The target is a type II toxin-antitoxin system YafQ family toxin from Verrucomicrobiota.

Target sequence: MRRLVRTSQFKRDFKKRILIAADEVALADVLDRLVAGAPFEPRHRDHSVKGTRDRIRDCHVKSDLVLLYQIEGDIVILRRLGTHSDLFE

Starting nanobody, numbered sequentially along the chain: QVQLVESGGGLVRTGGSLRLSCAASGSNLFIKEVKWYRQAPGLQREWIATIPLSEPPKYASSVEGRFTGSRENEETVYLYLNNLEPEDTAVYYCEVQGLLSGKTYWGQGTQVTVSS

This is the structural model for those sequences.
Amino acid sequence: MRRLVRTSQFKRDFKKRILIAADEVALADVLDRLVAGAPFEPRHRDHSVKGTRDRIRDCHVKSDLVLLYQIEGDIVILRRLGTHSDLFE
Amino acid sequence: QVQLVESGGGLVRTGGSLRLSCAASGSNLFIKEVKWYRQAPGLQREWIATIPLSEPPKYASSVEGRFTGSRENEETVYLYLNNLEPEDTAVYYCEVQGLLSGKTYWGQGTQVTVSS
Repeated sequence: MRRLVRTSQFKRDFKKRILIAADEVALADVLDRLVAGAPFEPRHRDHSVKGTRDRIRDCHVKSDLVLLYQIEGDIVILRRLGTHSDLFE
Repeated sequence: QVQLVESGGGLVRTGGSLRLSCAASGSNLFIKEVKWYRQAPGLQREWIATIPLSEPPKYASSVEGRFTGSRENEETVYLYLNNLEPEDTAVYYCEVQGLLSGKTYWGQGTQVTVSS
């Protein structure tokens, strides 16, 4: 079981984002999988972020809700949460 | 191991304000919902507010309009107590439901004393 660690930017992203109930459920599912080390489903489109260190990954919690994260041994570093536009533009 | 700490209590005069904090510590704890309760000496514990993650907060009629809950982040929730009255004197407790586990956790309480 991995431990979740949050960056300051993730906390700011989380604070300002208004989640609806469906987002809450989808986020919990993704976080549960990361903690358990369980595989993602195709809809999550989990992949490495190009142009950065190869340790940052992009997971689609929902179609327009993206989690940027990184695995370091037994910890999961939650880096960003937002729309694709928020995170990449 | 999850630990909950309520803080921000103290002694204030009638009409004063306080900010209570409910802070959860635990590696995998995301707050899904916080319920605030209070217990005055000799009385039963009273629900006063529910602050969910994805819905508007709800308040007991005794505090509505004076108390406001807000989420600071995934680990901390505040309860702003305004226009305090002597009958608001109580120990205030938060109950936290975790997003991932669904379990509930309780804090030890923080004392609020409102003098006339």

All structures are computed, and every statement about binding comes from a prediction of interface quality rather than a measurement.

The first variant is Asn28Tyr + Ser54Thr + Leu100Val + Ser101Gly. In the starting nanobody, Asn28 hydrogen-bonds to the target's Leu4 backbone and touches its Val35, Ser54 meets target Ile20 and hydrogen-bonds to Glu24, Leu100 lies against target Ala28 and Leu31, and Ser101 has no lasting contact. The variant outperforms in silico and becomes the parent, the design on which further mutations are made. Tyr28 rests on target Leu4 and Arg6, Val100 covers target Leu31, Asp32 and Val35, and the Gly101 backbone bonds to that aspartate. Thr54 keeps its hydrogen bond and adds target Leu19 and Ala21. Broader packing may outweigh the loss of two CDR1 backbone bonds to target Arg6, though no single mutation can be credited.

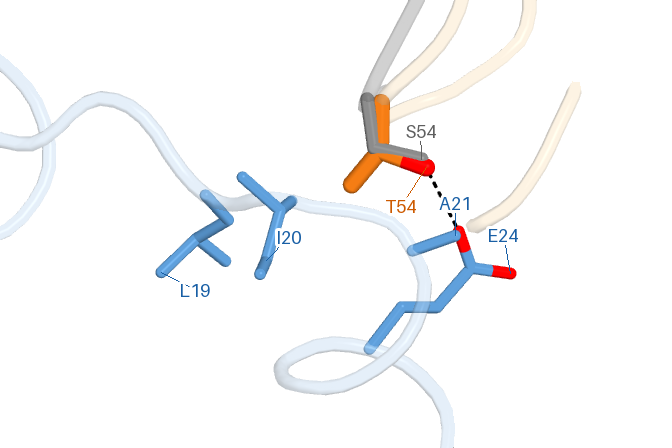
Ser54Thr beside target Leu19, Ile20, Ala21 and Glu24, with the old side chain gray, the new one orange and target residues blue. Each close-up shows one of several predicted models, with close polar atoms joined by dashes; a bond that most other predictions lack is treated as absent in the text.

Lys32Arg changes a CDR1 residue that forms a salt bridge with target Glu24. The predicted effect is negative, so the parent stays. Arginine makes the same bridge, and the contacts do not explain the difference.

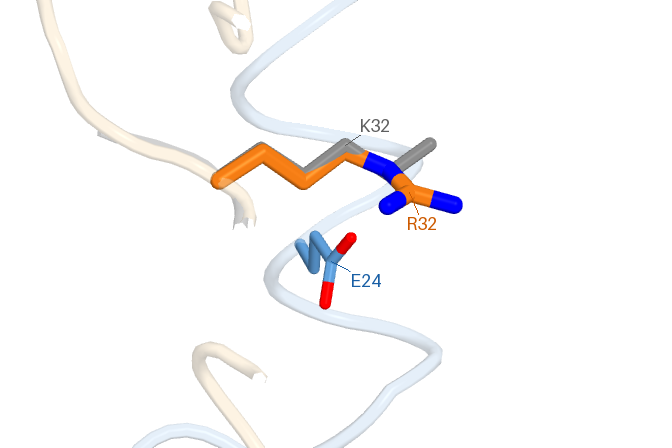
Lys32Arg with target Glu24.

Thr54Glu replaces the CDR2 threonine that sits against target residues 19 to 21 and bonds to Glu24. It ranks far worse, with no reliable binding pose. A carboxylate here would probably repel the target's Glu24 and suit the nonpolar neighbours poorly.

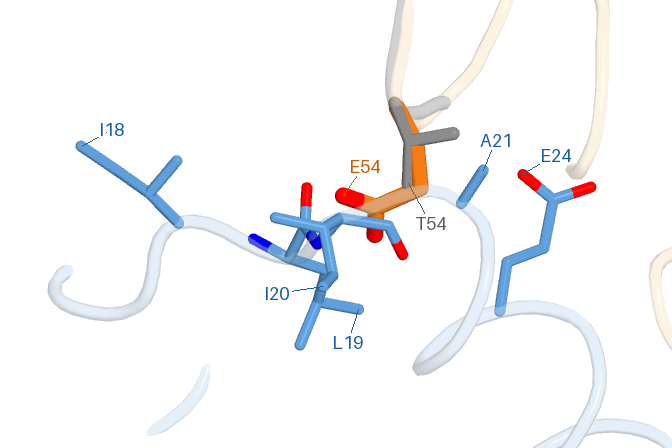
Thr54Glu laid onto the parent's pose, near target Leu19, Ile20, Ala21 and Glu24.

Leu53Phe + Leu99Tyr + Val100Tyr puts aromatic rings at three aliphatic positions. Leu53 touches target Glu24, while the CDR3 pair lies along the target helix from Leu27 to Val35. The combination is expected to hurt badly, and no convincing complex forms. The rings may be too bulky for these close contacts.

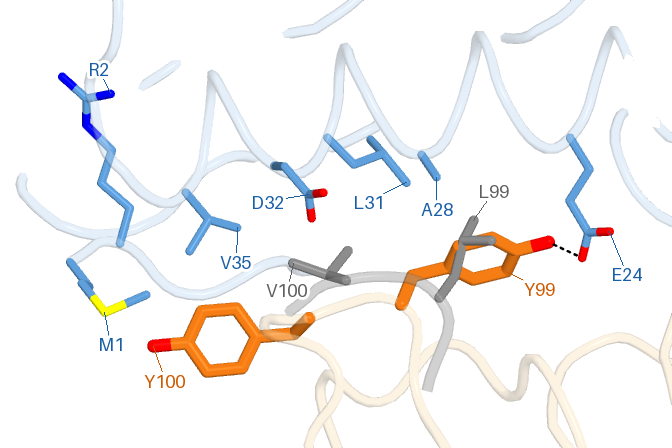
Leu99Tyr and Val100Tyr with target Glu24, Ala28, Leu31, Asp32 and Val35.

Phe30Val + Lys32Asn + Thr54Tyr + Gly101Tyr alters the phenylalanine lying on target Phe10, Phe14, Leu27 and Leu31, both polar partners of target Glu24, and the glycine bonded to target Asp32. This variant underperforms heavily in silico and cannot be placed with confidence. Lost packing, lost charge pairing and added bulk could each contribute.

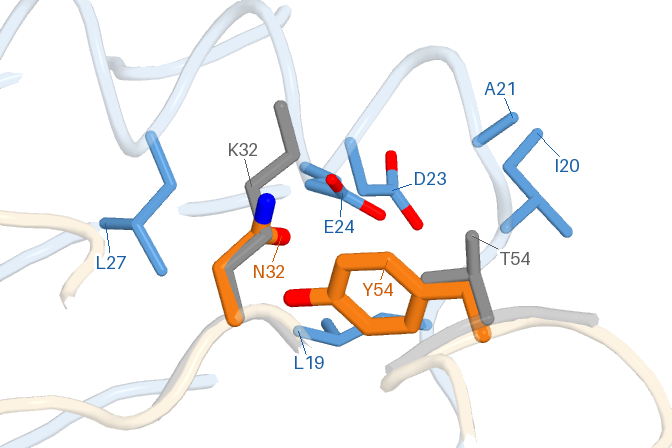
Thr54Tyr and Lys32Asn laid onto the parent's pose, near target Leu19, Ile20, Ala21 and Glu24.

Phe30Ile + Lys32Arg + Gln97Arg changes the same phenylalanine, the lysine paired with target Glu24, and a CDR3 glutamine with no regular partner. The modelled interaction gets stronger, and this is the new parent. Ile30 touches target Arg6 and Phe14, Arg32 retains the salt bridge, and Arg97 only grazes target Glu24. The backbones of binder Gly26 and Leu29 now bond to target Arg6, suggesting that the smaller residue 30 lets CDR1 settle differently. Since Lys32Arg alone ranks worse, the gain likely involves the other mutations or the combination.

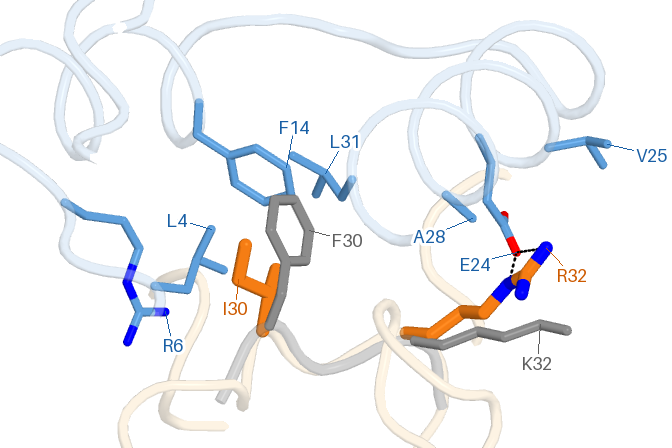
Phe30Ile and Lys32Arg with target Arg6, Phe14, Glu24 and Leu31.

Ser27Asp replaces a serine that only brushes target Arg3, Leu4 and Arg6. The ranking is essentially unchanged, and the parent is kept. Asp27 gains a backbone bond to target Arg6 and a salt bridge with Lys11. The cost of shedding water from the charges may cancel the benefit.

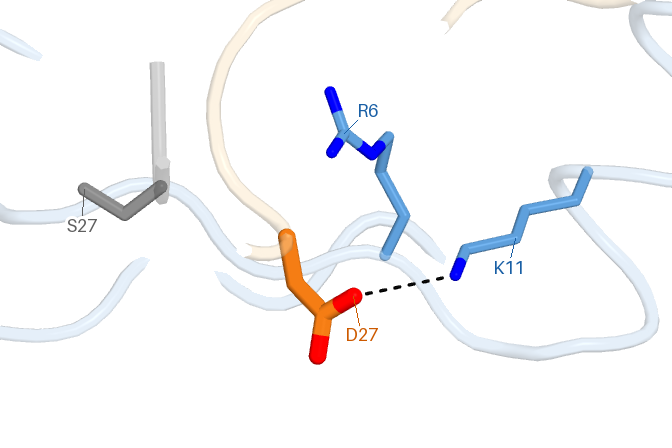
Ser27Asp with target Arg6 and Lys11, the parent laid onto the variant's pose.

Leu29Ala shortens a residue whose only contact is a backbone hydrogen bond to target Arg6. The predicted effect is positive, and the mutation is carried forward. That bond remains, and binder Val100 now reaches target Leu4. The leucine side chain seems dispensable, and trimming it may let the loops sit closer.

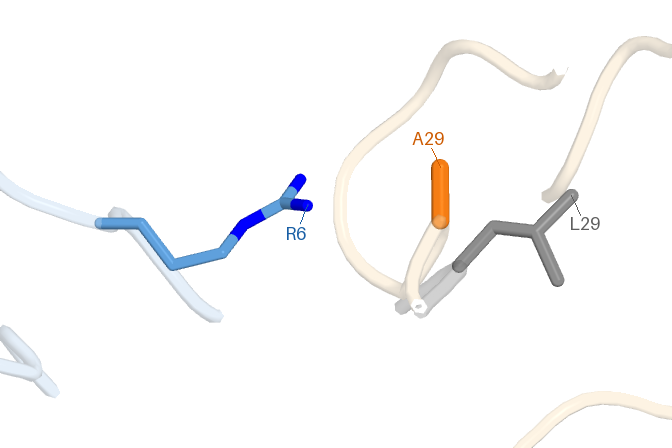
Leu29Ala with target Arg6.

Next is Gly26Lys + Tyr28Asp + Leu53Phe + Leu99Phe. In the parent, Gly26 bonds to target Arg6, and Tyr28 bonds to the target's Arg2 backbone while covering Arg3, Leu4 and Val35. Leu53 touches target Phe14, Leu19 and Glu24, and Leu99 touches target Phe14, Leu27, Ala28 and Leu31. The modelled interaction gets much weaker. Lys26 has no stable partner, Asp28 keeps only target Leu4, and Phe99 trades target Phe14 for Glu24, while Phe53 keeps the leucine's partners. The depleted CDR1 contacts are a plausible cause, though not an isolated one.

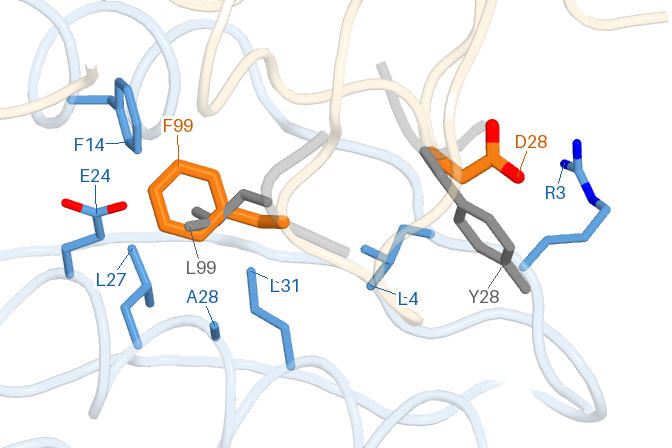
Leu99Phe and Tyr28Asp with target Arg3, Leu4, Phe14, Glu24 and Leu31.

Leu53Glu puts a charge on the side chain lying against target Phe14, Leu19 and Glu24. It is expected to hurt greatly. The nanobody adopts a different pose, with Glu53 paired to target Arg6. A nonpolar patch bordered by an acid probably cannot accommodate glutamate.

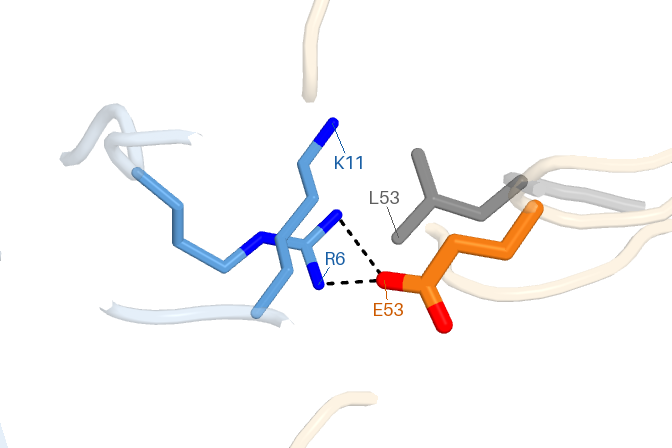
Leu53Glu with target Arg6 and Lys11, the parent laid onto the variant's pose.

Tyr28Gly + Thr54Arg + Leu99Val affects the tyrosine on the target's N-terminal segment, the threonine bonded to target Glu24, and the leucine spanning target Phe14 and Leu31. The variant ranks much worse and yields no dependable pose. Two mutations remove packing surface, and arginine may be too long for the threonine's place despite its complementary charge.

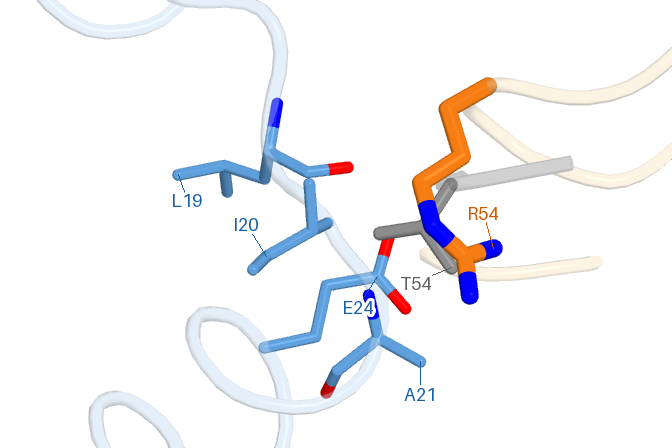
Thr54Arg with target Leu19, Ile20, Ala21 and Glu24.

Ala29Trp enlarges the alanine whose backbone bonds to target Arg6. The predicted effect is strongly negative. That bond survives, but binder Ser27 loses its hydrogen bond to target Leu4, Tyr28 leaves target Val35, and Leu99 leaves target Leu31. As alanine also outperforms leucine in silico, bulk here appears to disturb neighbouring contacts.

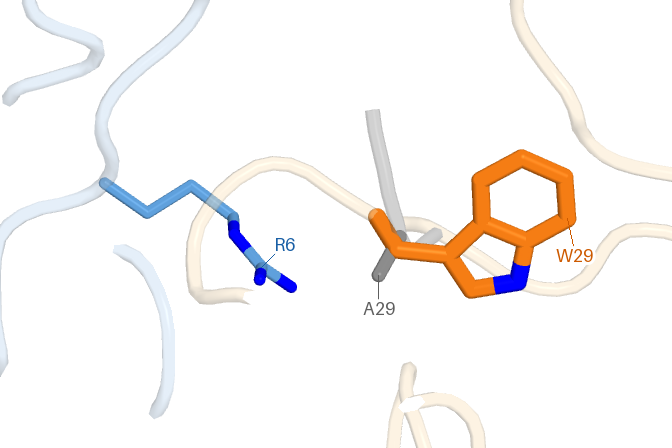
Ala29Trp with target Arg6.

Ser27Thr + Tyr28Arg + Leu53Ser + Gly101Ser changes two residues bonded to the target's N-terminal segment, the leucine on target Phe14 and Leu19, and the glycine bonded to target Asp32. It underperforms by a wide margin in silico, leaving the pose uncertain. Arg28 may be repelled by the target's nearby arginines, and Ser53 offers little nonpolar surface.

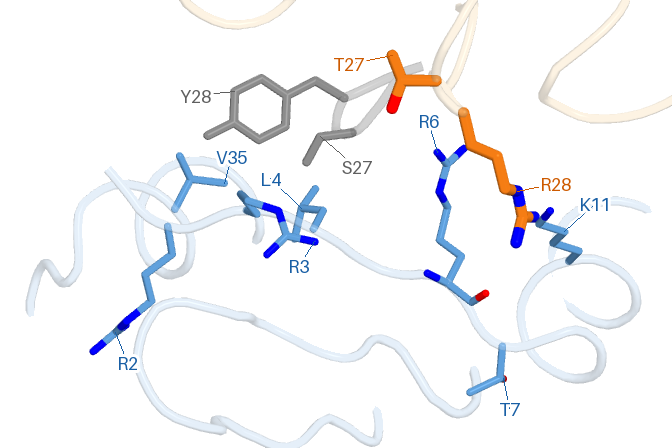
Tyr28Arg and Ser27Thr laid onto the parent's pose, near target Arg2, Arg3, Leu4 and Arg6.

Arg32Val removes the charge that pairs with target Glu24. The predicted effect is neutral, so the parent stands. Val32 still touches the glutamate, and binder Arg97 takes over the salt bridge, while Leu53 and Thr54 lose contact with it. The second arginine may be compensating for the first.

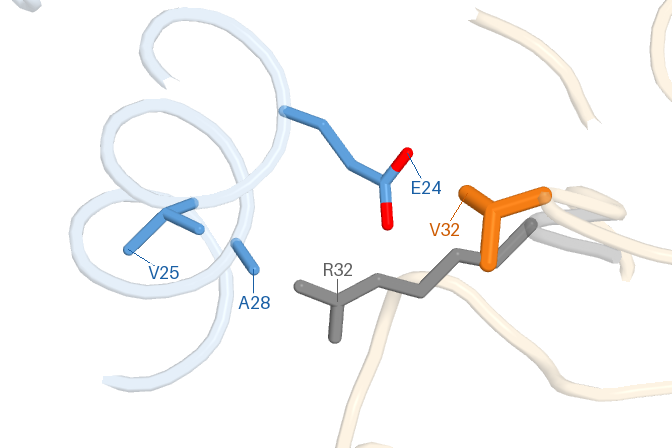
Arg32Val with target Glu24, Val25 and Ala28.

Ser27Gly + Ile30Phe + Arg32Ala + Leu53Pro replaces the serine bonded to target Leu4 and Arg6, the isoleucine on target Arg6 and Phe14, the arginine paired with target Glu24, and the leucine beside target Leu19. The variant ranks far worse, and no trustworthy pose emerges. Glycine and proline may reshape the loops, although the four effects cannot be separated.

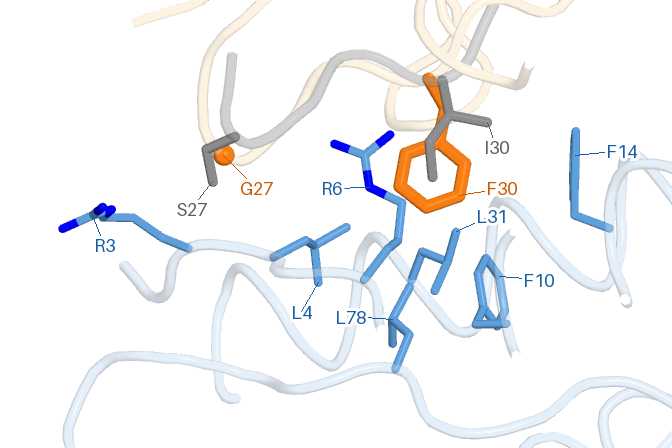
Ile30Phe and Ser27Gly with target Leu4, Arg6, Phe10, Phe14 and Leu31.

Ser27Asn + Arg32Lys + Leu99Phe changes the same serine and arginine, along with the leucine on target Phe14, Leu27, Ala28 and Leu31. The modelled interaction weakens sharply. Asn27 merely touches target Arg3, binder Gly26 loses its bond to target Arg6, Lys32 hardly reaches target Glu24, and Phe99 again misses target Phe14. The loss of several polar anchors together is a likely reason.

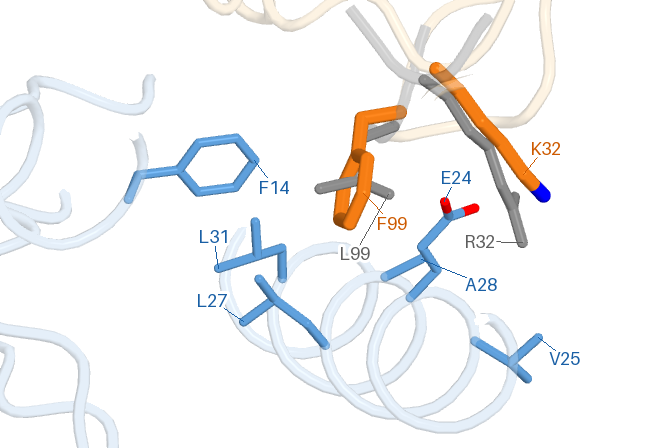
Leu99Phe and Arg32Lys with target Phe14, Glu24, Leu27, Ala28 and Leu31.

The best design carries Asn28Tyr + Leu29Ala + Phe30Ile + Lys32Arg + Ser54Thr + Gln97Arg + Leu100Val + Ser101Gly. It ranks far better than the starting nanobody and has a confidently predicted interface.

Final sequence: QVQLVESGGGLVRTGGSLRLSCAASGSYAIIREVKWYRQAPGLQREWIATIPLTEPPKYASSVEGRFTGSRENEETVYLYLNNLEPEDTAVYYCEVRGLVGGKTYWGQGTQVTVSS

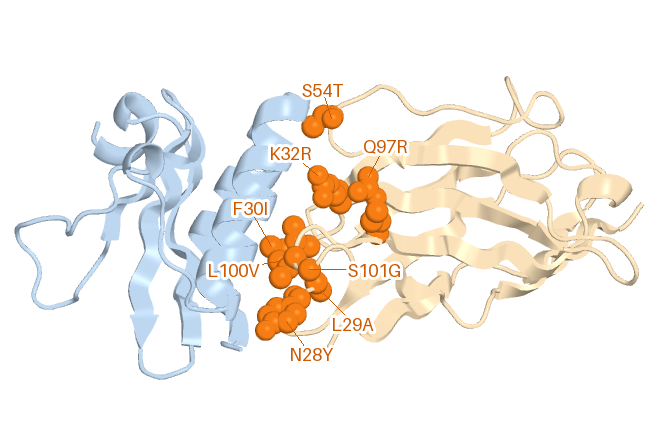
The final complex, with the target pale blue, the binder pale orange and side chains that differ from the start as orange spheres.

Against this target, the predictions favor a CDR1 that hydrogen-bonds along the target's Arg2 to Arg6 segment, with Gly26, Ser27, an aromatic Tyr28 and a small residue at 29. They favor moderate aliphatic side chains at binder positions 30, 53, 99 and 100 to cover target Phe14, Leu19, Leu27 and Leu31, with Gly101 bonding to target Asp32. Target Glu24 is met by a compact hydroxyl at binder position 54 and an arginine at 32, for which Arg97 may stand in. Framework Glu72, Glu74 and Glu75 pair with target Lys15, Arg6 and Lys11, although no variant tests them.

The clearest things to avoid are bulk at binder position 29 and glutamate at 53 or 54. Aromatics at 53, 99 or 100 and replacements for Tyr28 also look unfavorable, but that evidence comes only from combined mutations.